Client: The target is a DUF1934 domain-containing protein from Erysipelotrichaceae.

Target sequence: MKRHVQLIELASNKKTFDKEAEVHAVGKAGLEIIMENPEAAGREIWKIFEDSALIDSLYENSIRMIIRKGHPLRMLIRTEFGDMEMEADLIRYECIHQNHQTRAILEYSIPESDEIIGFELKIL

Starting minibinder sequence: MSDREKLLAAARKLAEGVVEKVAGEKPKGSEELYRRSREALKSLSERMLKEHLLVDPETVFNVFFRKLDEALEEYERAHGLPVVR

A model of the two together, with the target as the first chain:
């Protein structure tokens, strides 16, 4: 069913997605969020659970992020020049259901960077 | 292998892929190989920045640009080409 979804970049407080998206139940406690990006002919699929998530960014190139609390963030990147796997430091993953709303929070850092990259997904 | 070492190895492998693909297009000498290889990686990063909502491609690709220069130098030496930069 369609629900209003916001994807917010935490460092800038910028909304990179702010419209209706498909939200489906997955298993007993998980949610699948499908954020279409027709201008770039692609989409993002977030499967969020209490202690884990799987994020697929599907365009001409693709990125799969595998998130498990207590483990490094795994990134699987596919490009026209080749594929790579890398790990990042998972700083925070939370999935909170409250007041008929859901918030998923992800923060991580790349080993060669001092920056913390963070996003919040809100399902309103 | 440390997370840093894994990232650097992965970035180098991708950079080698860029160089190999551009070289297969038969650029006219080392300067054109260099220019087109950097343009290809820059174009990839710009597409990913536009396409992917949750990833900061600039941060990731800064590592790749550093490794591109290494991959180009190795390719140039392996193929008897002058290093021009």
């Amino acid at each position: 069913m369609k629900r209003h979804v916001q994807l917010i970049e935490l460092a800038s407080n910028k909304k990179t997605f702010d419209k209706e998206a498909e939200v489906h139940a997955v298993g007993k406690a998980g949610l699948e969020i499908i954020m279409e990006n027709p201008e770039a002919a692609g989409r993002e699929i977030w499967k969020i659970f209490e202690d884990s998530a799987l994020i697929d960014s599907l365009y001409e190139n693709s990125i799969r992020m595998i998130i498990r609390k207590g483990h490094p963030l795994r990134m699987l990147i596919r490009t026209e020049f080749g594929d790579m796997e890398m790990e990042a430091d998972l700083i925070r993953y939370e999935c909170i259901h409250q007041n008929h709303q859901t918030r998923a929070i992800l923060e991580y850092s790349i080993p060669e960077s001092d920056e913390i990259i963070g996003f919040e997904l809100k399902i309103l | 292998m440390s997370d840093r070492e894994k990232l650097l190895a992965a970035a180098r492998k991708l950079a080698e892929g860029v160089v190999e693909k551009v070289a297969g297009e038969k650029p006219k000498g080392s300067e054109e190989l260099y220019r087109r290889s950097r343009e290809a990686l820059k174009s990839l990063s710009e597409r990913m920045l536009k396409e992917h909502l949750l990833v900061d491609p600039e941060t990731v690709f800064n590592v790749f640009f550093r490794k591109l220069d290494e991959a180009l130098e190795e390719y140039e030496r392996a193929h008897g080409l002058p290093v021009v930069r």

Consultant: All the structures and binding outcomes here are computed from modelled complexes, not measured.

Client: Binder P57, in helix 3, has no steady contact with the target. Where does the P57L variant stand relative to the starting design?

Consultant: Far ahead in predicted binding. Leucine rests against target I63, probably adding nonpolar contact that proline cannot reach, and losing the proline ring may also ease the backbone. P57L is carried forward.

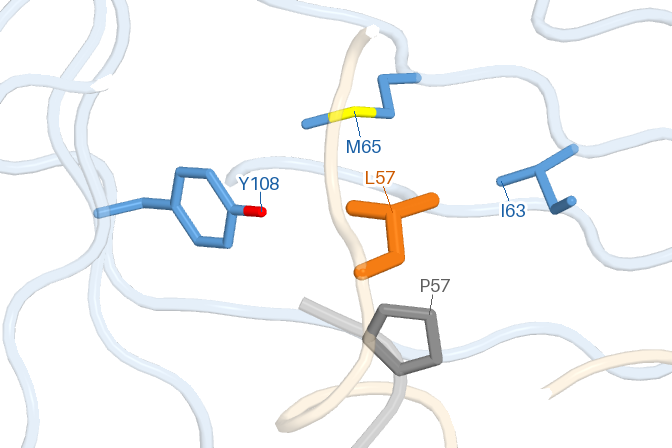
P57L near target I63, M65 and Y108, with the old side chain in gray, the new one in orange and target residues in blue. Throughout, dashed lines are the polar contacts of just the one model drawn; some don't hold up in repeat predictions, and the text doesn't count them.

Client: Binder E51, in helix 2, touches target Y59 and lies near the similarly charged target E60. Will the target be bound less tightly after E51L?

Consultant: No, about equally tightly in the prediction. Leucine keeps the Y59 contact and removes the charge, so repulsion from E60 seems to cost little. E51 stays.

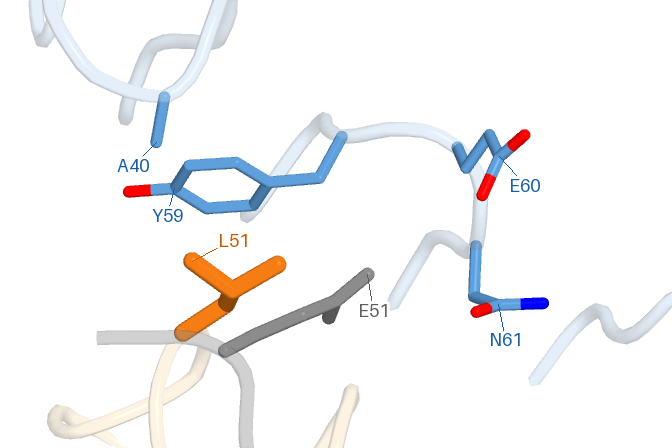
E51L with target A40, Y59, E60 and N61.

Client: Binder L14, in helix 1, lies against target F81 and G82. Say whether L14K raises binding.

Consultant: It doesn't; predicted binding falls sharply. Lysine keeps those neighbours, reaches target D83 and M84, and hydrogen bonds to the D83 backbone. The cost of partly burying a charge on this greasy patch probably outweighs the added contacts. L14 stays.

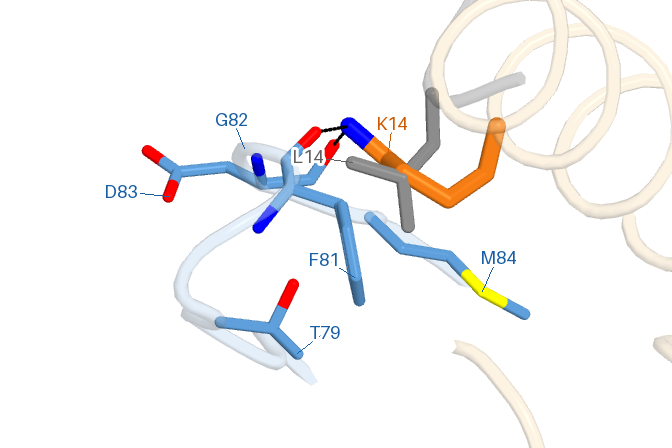
L14K with target T79, F81, G82, D83 and M84.

Client: Binder V55, in the loop between helices 2 and 3, only grazes target E44 and F119. True or false: V55S would outperform the best design so far.

Consultant: False, the two are predicted to roughly tie. Serine just brushes target Y108 and F119. Neither side chain is much engaged in this pose, which may explain the tolerance. V55 is retained.

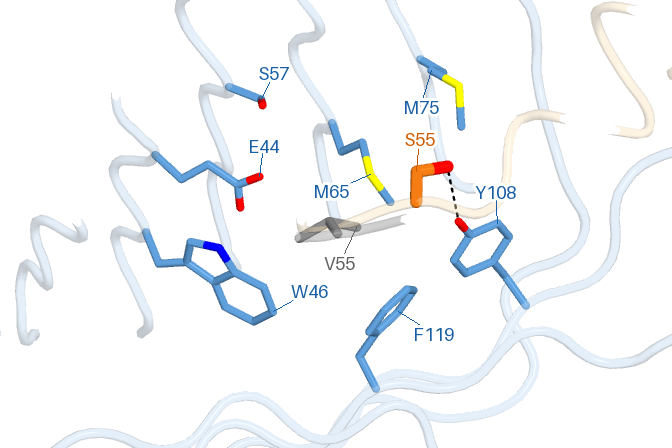
V55S with nearby target residues including E44, Y108 and F119.

Client: Binder D56, in the same loop, sits near another acid, target E9. Does D56Q weaken the interaction?

Consultant: No, the modelled interaction is essentially unaffected. Glutamine hydrogen bonds to E9 and touches target I117. That looks favorable, but the new bond may merely replace one with water. D56 stays.

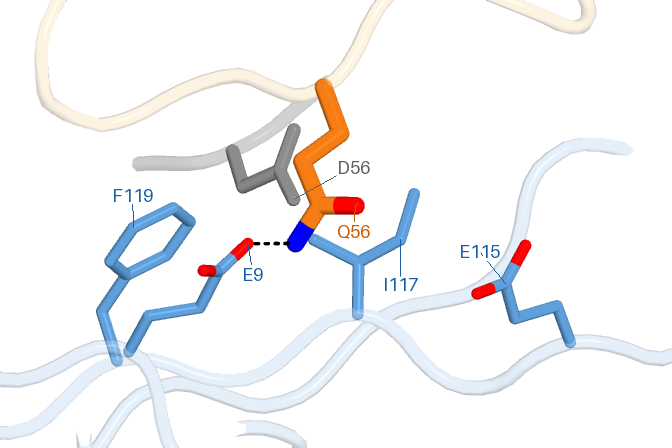
D56Q with target E9, E115, I117 and F119, the old binder superimposed on the new pose.

Client: Binder L57 contacts target I63. Where does the L57Y variant stand relative to the best design so far?

Consultant: Behind it in predicted binding. Tyrosine still meets I63 and extends to target M75, but its rigid ring and hydroxyl may suit this nonpolar spot less well. Leucine, favored over both proline and tyrosine, remains.

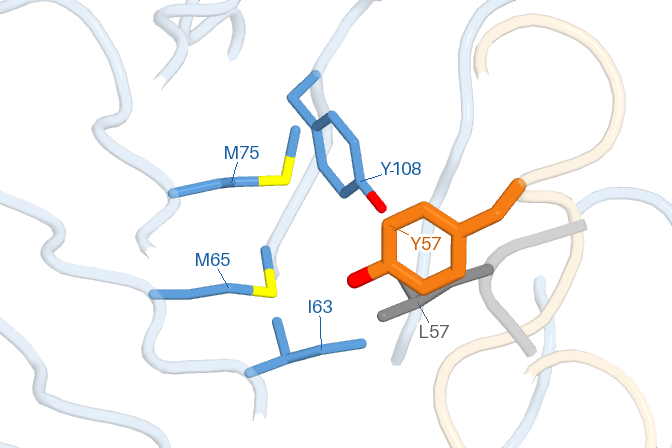
L57Y with target I63, M65, M75 and Y108.

Client: Binder D3, early in helix 1, is close to target E87 and D89. Will the target be bound less tightly after D3A?

Consultant: No, more tightly, according to the prediction. Alanine sits against E87 without bringing a negative charge to that acidic patch, so relief of repulsion is the likely reason. D3A joins P57L in the best design so far.

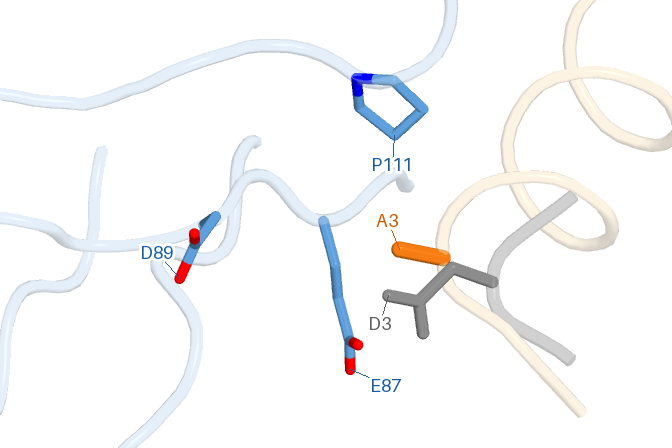
D3A with target E87, D89 and P111.

Client: Binder M48, in helix 2, nestles against target N61 and I63. Say whether M48H raises binding.

Consultant: It doesn't; it lowers predicted binding. Histidine keeps I63 but loses N61, and binder H52 loses touch with target S62. A polar ring probably fills this space less well than a flexible, nonpolar chain. M48 stays.

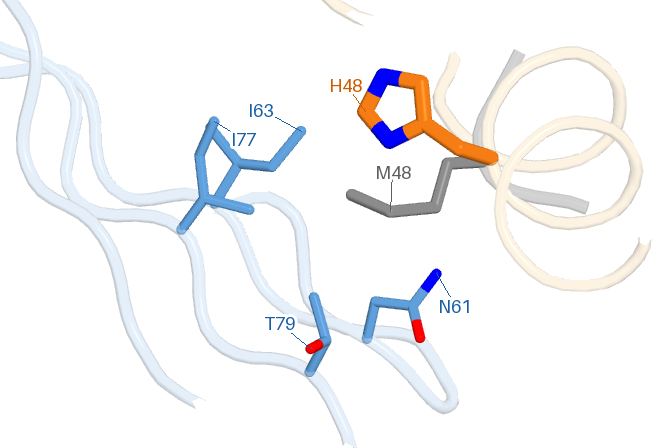
M48H with target N61, I63, I77 and T79.

Client: Binder E51 now touches target A40 and Y59, with a backbone hydrogen bond to the latter. True or false: E51Q would outperform the best design so far.

Consultant: False, the prediction is about a tie. Glutamine preserves the Y59 contact and the backbone bond, neither of which should need a charge. The substitution is not kept.

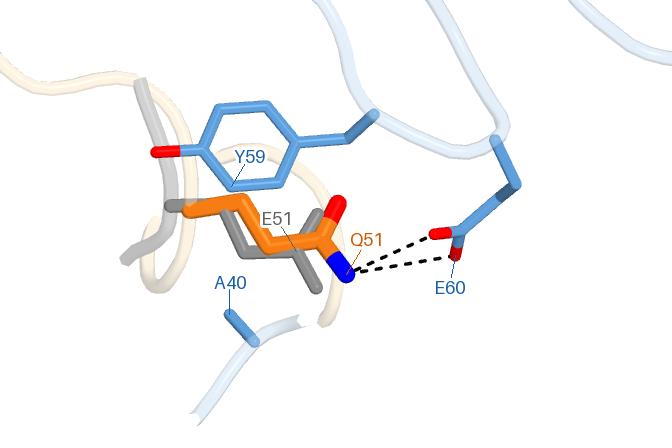
E51Q with target A40, Y59 and E60.

Client: Binder L53, in the loop, leans on target L7, F17 and E44 and makes a backbone hydrogen bond to E44. Does L53R weaken the interaction?

Consultant: No, the modelled interaction tightens. Yet arginine gives up those contacts and only skims target T16 and F119, so its own contacts don't explain the gain. Elsewhere, binder K13 gains a hydrogen bond to the target D83 backbone, and binder L14 trades target G82 for T79 and M84, which suggests a shift in how the binder sits. L53R is carried forward.

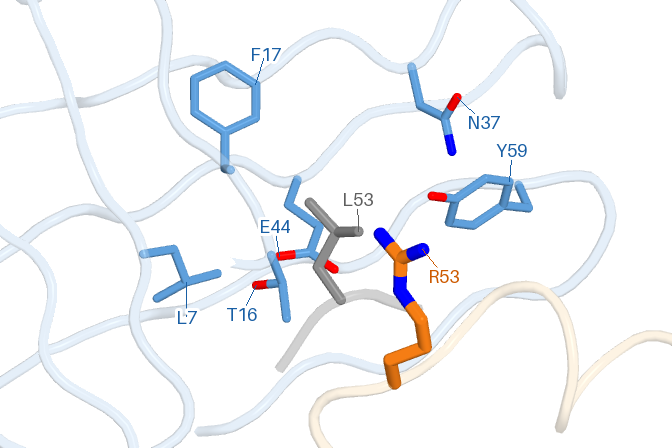
L53R with nearby target residues including L7, T16, F17 and E44.

Client: Binder H52, in the loop, contacts target S57, Y59, S62 and I63, and hydrogen bonds to target S57 and the N61 backbone. Where does the H52G variant stand?

Consultant: Behind the best design so far in predicted binding. Glycine makes only faint contact with target E44 and S57, and binder L54 loses its hold on target Y108 and F119. The histidine ring likely anchors the loop, which glycine would leave more flexible. H52 stays.

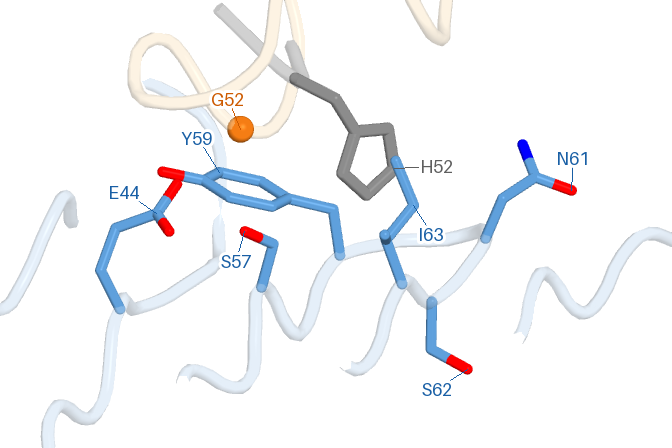
H52G with target E44, S57, Y59, N61, S62 and I63.

Client: Binder A3 touches target E87. Will the target be bound less tightly after A3P?

Consultant: No, it is expected to be bound about as tightly. Proline also touches E87 and is often tolerated at the start of a helix. The tie fits the idea that shedding aspartate's charge is what matters here. A3 stays.

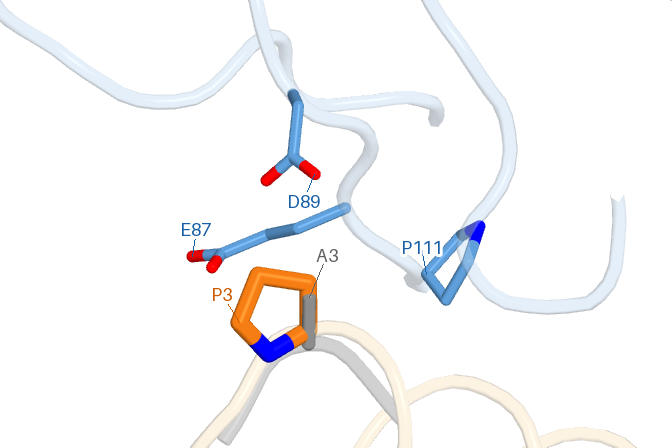
A3P with target E87, D89 and P111.

Client: Binder V18, in helix 1, sits against target F81. Say whether V18Y raises binding.

Consultant: It doesn't; computed binding drops. Tyrosine still meets F81, but binder K13 loses its bond to target D83, binder L14 parts from target T79, and binder F64 from target M84. The larger ring may wedge the neighbouring surfaces apart. V18 stays.

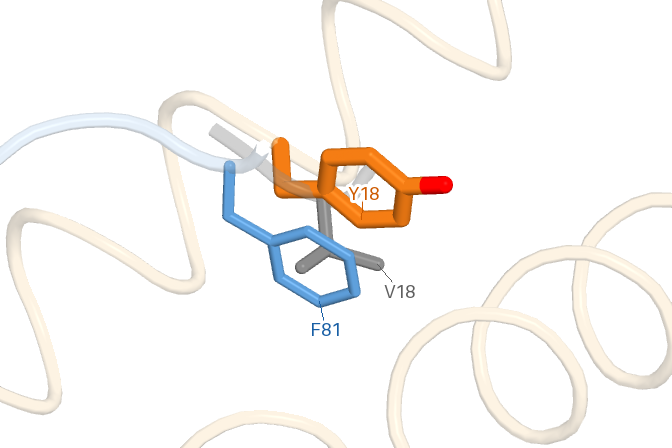
V18Y with target F81.

Client: With R53 in the binder, its E51 touches target Y59 but lacks the backbone bond. True or false: E51Q would outperform the best design so far in this setting.

Consultant: False, they come out about even in predicted binding. Glutamine keeps the contact and restores the backbone hydrogen bond to Y59, which apparently adds little. E51 is retained.

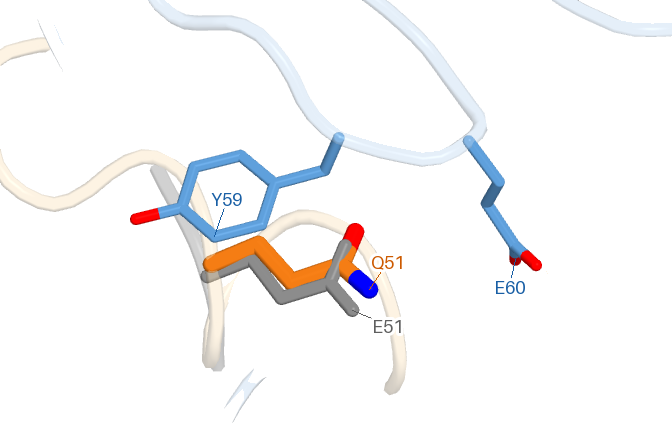
E51Q with target Y59 and E60.

Client: Binder F64, in helix 3, presses on target M84. Does F64V weaken the interaction?

Consultant: No, the interaction is predicted to tighten. Valine still reaches M84, while binder L14, M48 and V55 gain contact with target G82, T79 and M65, respectively. Binder K13 loses its bond to target D83, and L14 leaves T79. The smaller side chain may let the binder settle more comfortably overall. F64V is carried forward.

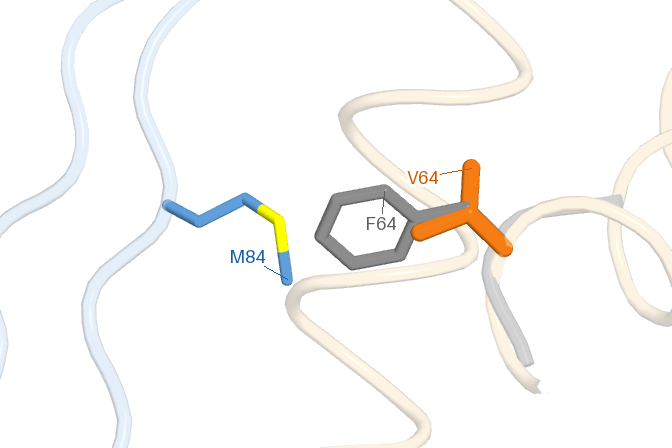
F64V with target M84.

Client: Binder A10, in helix 1, also touches target M84. Where does the A10T variant stand relative to the best design so far?

Consultant: Roughly level in predicted binding. Threonine keeps M84, reaches target E85 and hydrogen bonds to its backbone. There seems to be room for it, though stripping water from the hydroxyl may cancel the benefit. A10 stays.

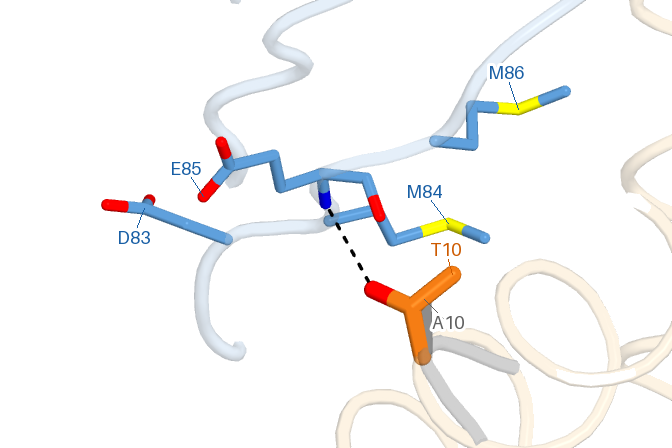
A10T with target D83, M84, E85 and M86.

Client: Binder M48 now lies among target N61, I63 and T79. Will the target be bound less tightly after M48R?

Consultant: Yes, far less tightly in the prediction. Arginine touches and hydrogen bonds to N61 but abandons I63 and T79. The binder's loop also loses hydrogen bonds, from H52 to target N61 and from D56 to target Y108. Together with the histidine result, this suggests that the position needs a nonpolar side chain. M48 stays.

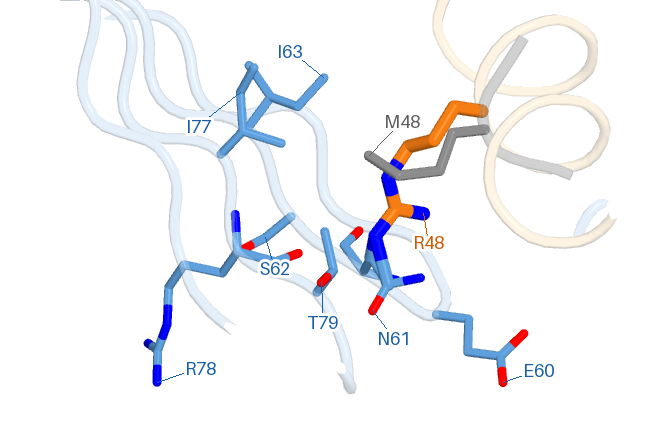
M48R with nearby target residues including N61, S62, I63 and T79.

Client: Binder L54, in the loop, contacts target E44, W46 and F119, with a backbone hydrogen bond to target Y108. Say whether L54I raises binding.

Consultant: It doesn't; predicted binding is essentially flat. Isoleucine keeps W46, F119 and the backbone bond, and exchanges E44 for target I55 and M65. This hydrophobic patch appears to accept either shape. L54 stays.

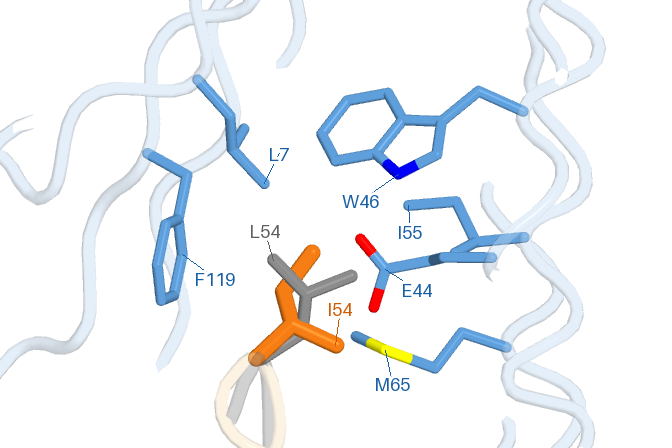
L54I with target L7, E44, W46, I55, M65 and F119.

Client: With V64 in the binder, its E51 still rests on target Y59. Does E51Q weaken the interaction here?

Consultant: No, the computed interaction is about the same. Glutamine keeps that contact and adds the backbone bond to Y59, while binder V55 loses touch with target M65. The charge again seems unimportant, and E51 stays.

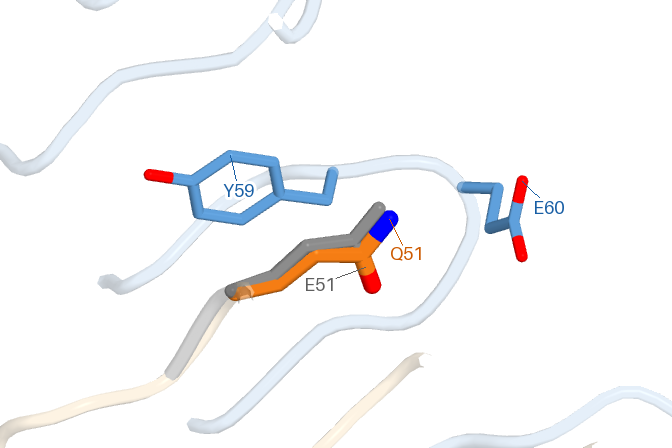
E51Q beside target Y59 and E60.

Client: Which design is best overall?

Consultant: The D3A/L53R/P57L/F64V variant, which has a confidently modelled interface and is predicted to bind far better than the starting design.

Its sequence: MSAREKLLAAARKLAEGVVEKVAGEKPKGSEELYRRSREALKSLSERMLKEHRLVDLETVFNVVFRKLDEALEEYERAHGLPVVR

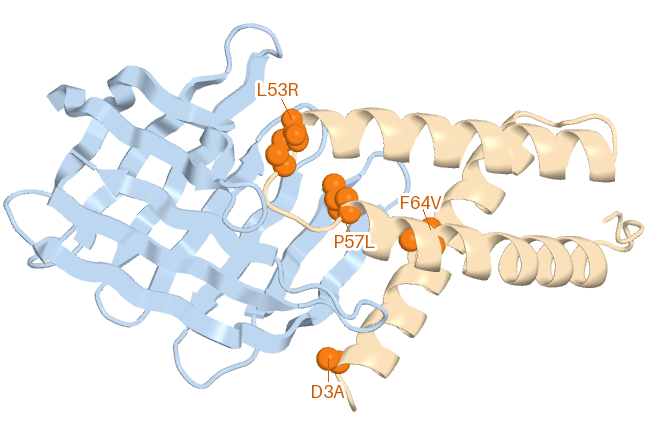
The whole final complex, with the target in pale blue, the binder in pale orange and the D3A/L53R/P57L/F64V side chains as orange spheres.

Client: What does this target want from a binder?

Consultant: The predictions favor nonpolar side chains of moderate size over target I63, F81 and M84. On the binder, that means leucine at 57 and methionine at 48 against I63, leucine at 14 and valine at 18 against F81, and valine at 64 against M84. In the binder's loop, they favor histidine at 52 with its hydrogen bonds, and leucine or isoleucine at 54 against target W46 and F119. Arginine is preferred to leucine at 53, for reasons that remain unclear.

Near the target's acidic edge, they favor an uncharged residue such as alanine or proline at binder position 3. The model also shows salt bridges from binder K6 to target E87, binder R4 and R66 to target E112, and binder R47 to target E80, though no variant tests them. Binder positions 10, 51, 55 and 56 tolerate the substitutions tried.

Above all, the predictions argue against a positive charge at binder position 14 or 48, even when it brings a new hydrogen bond. They also disfavor histidine at 48, glycine at 52, proline at 57, aspartate at 3, and bulky aromatic rings at 18, 57 and 64.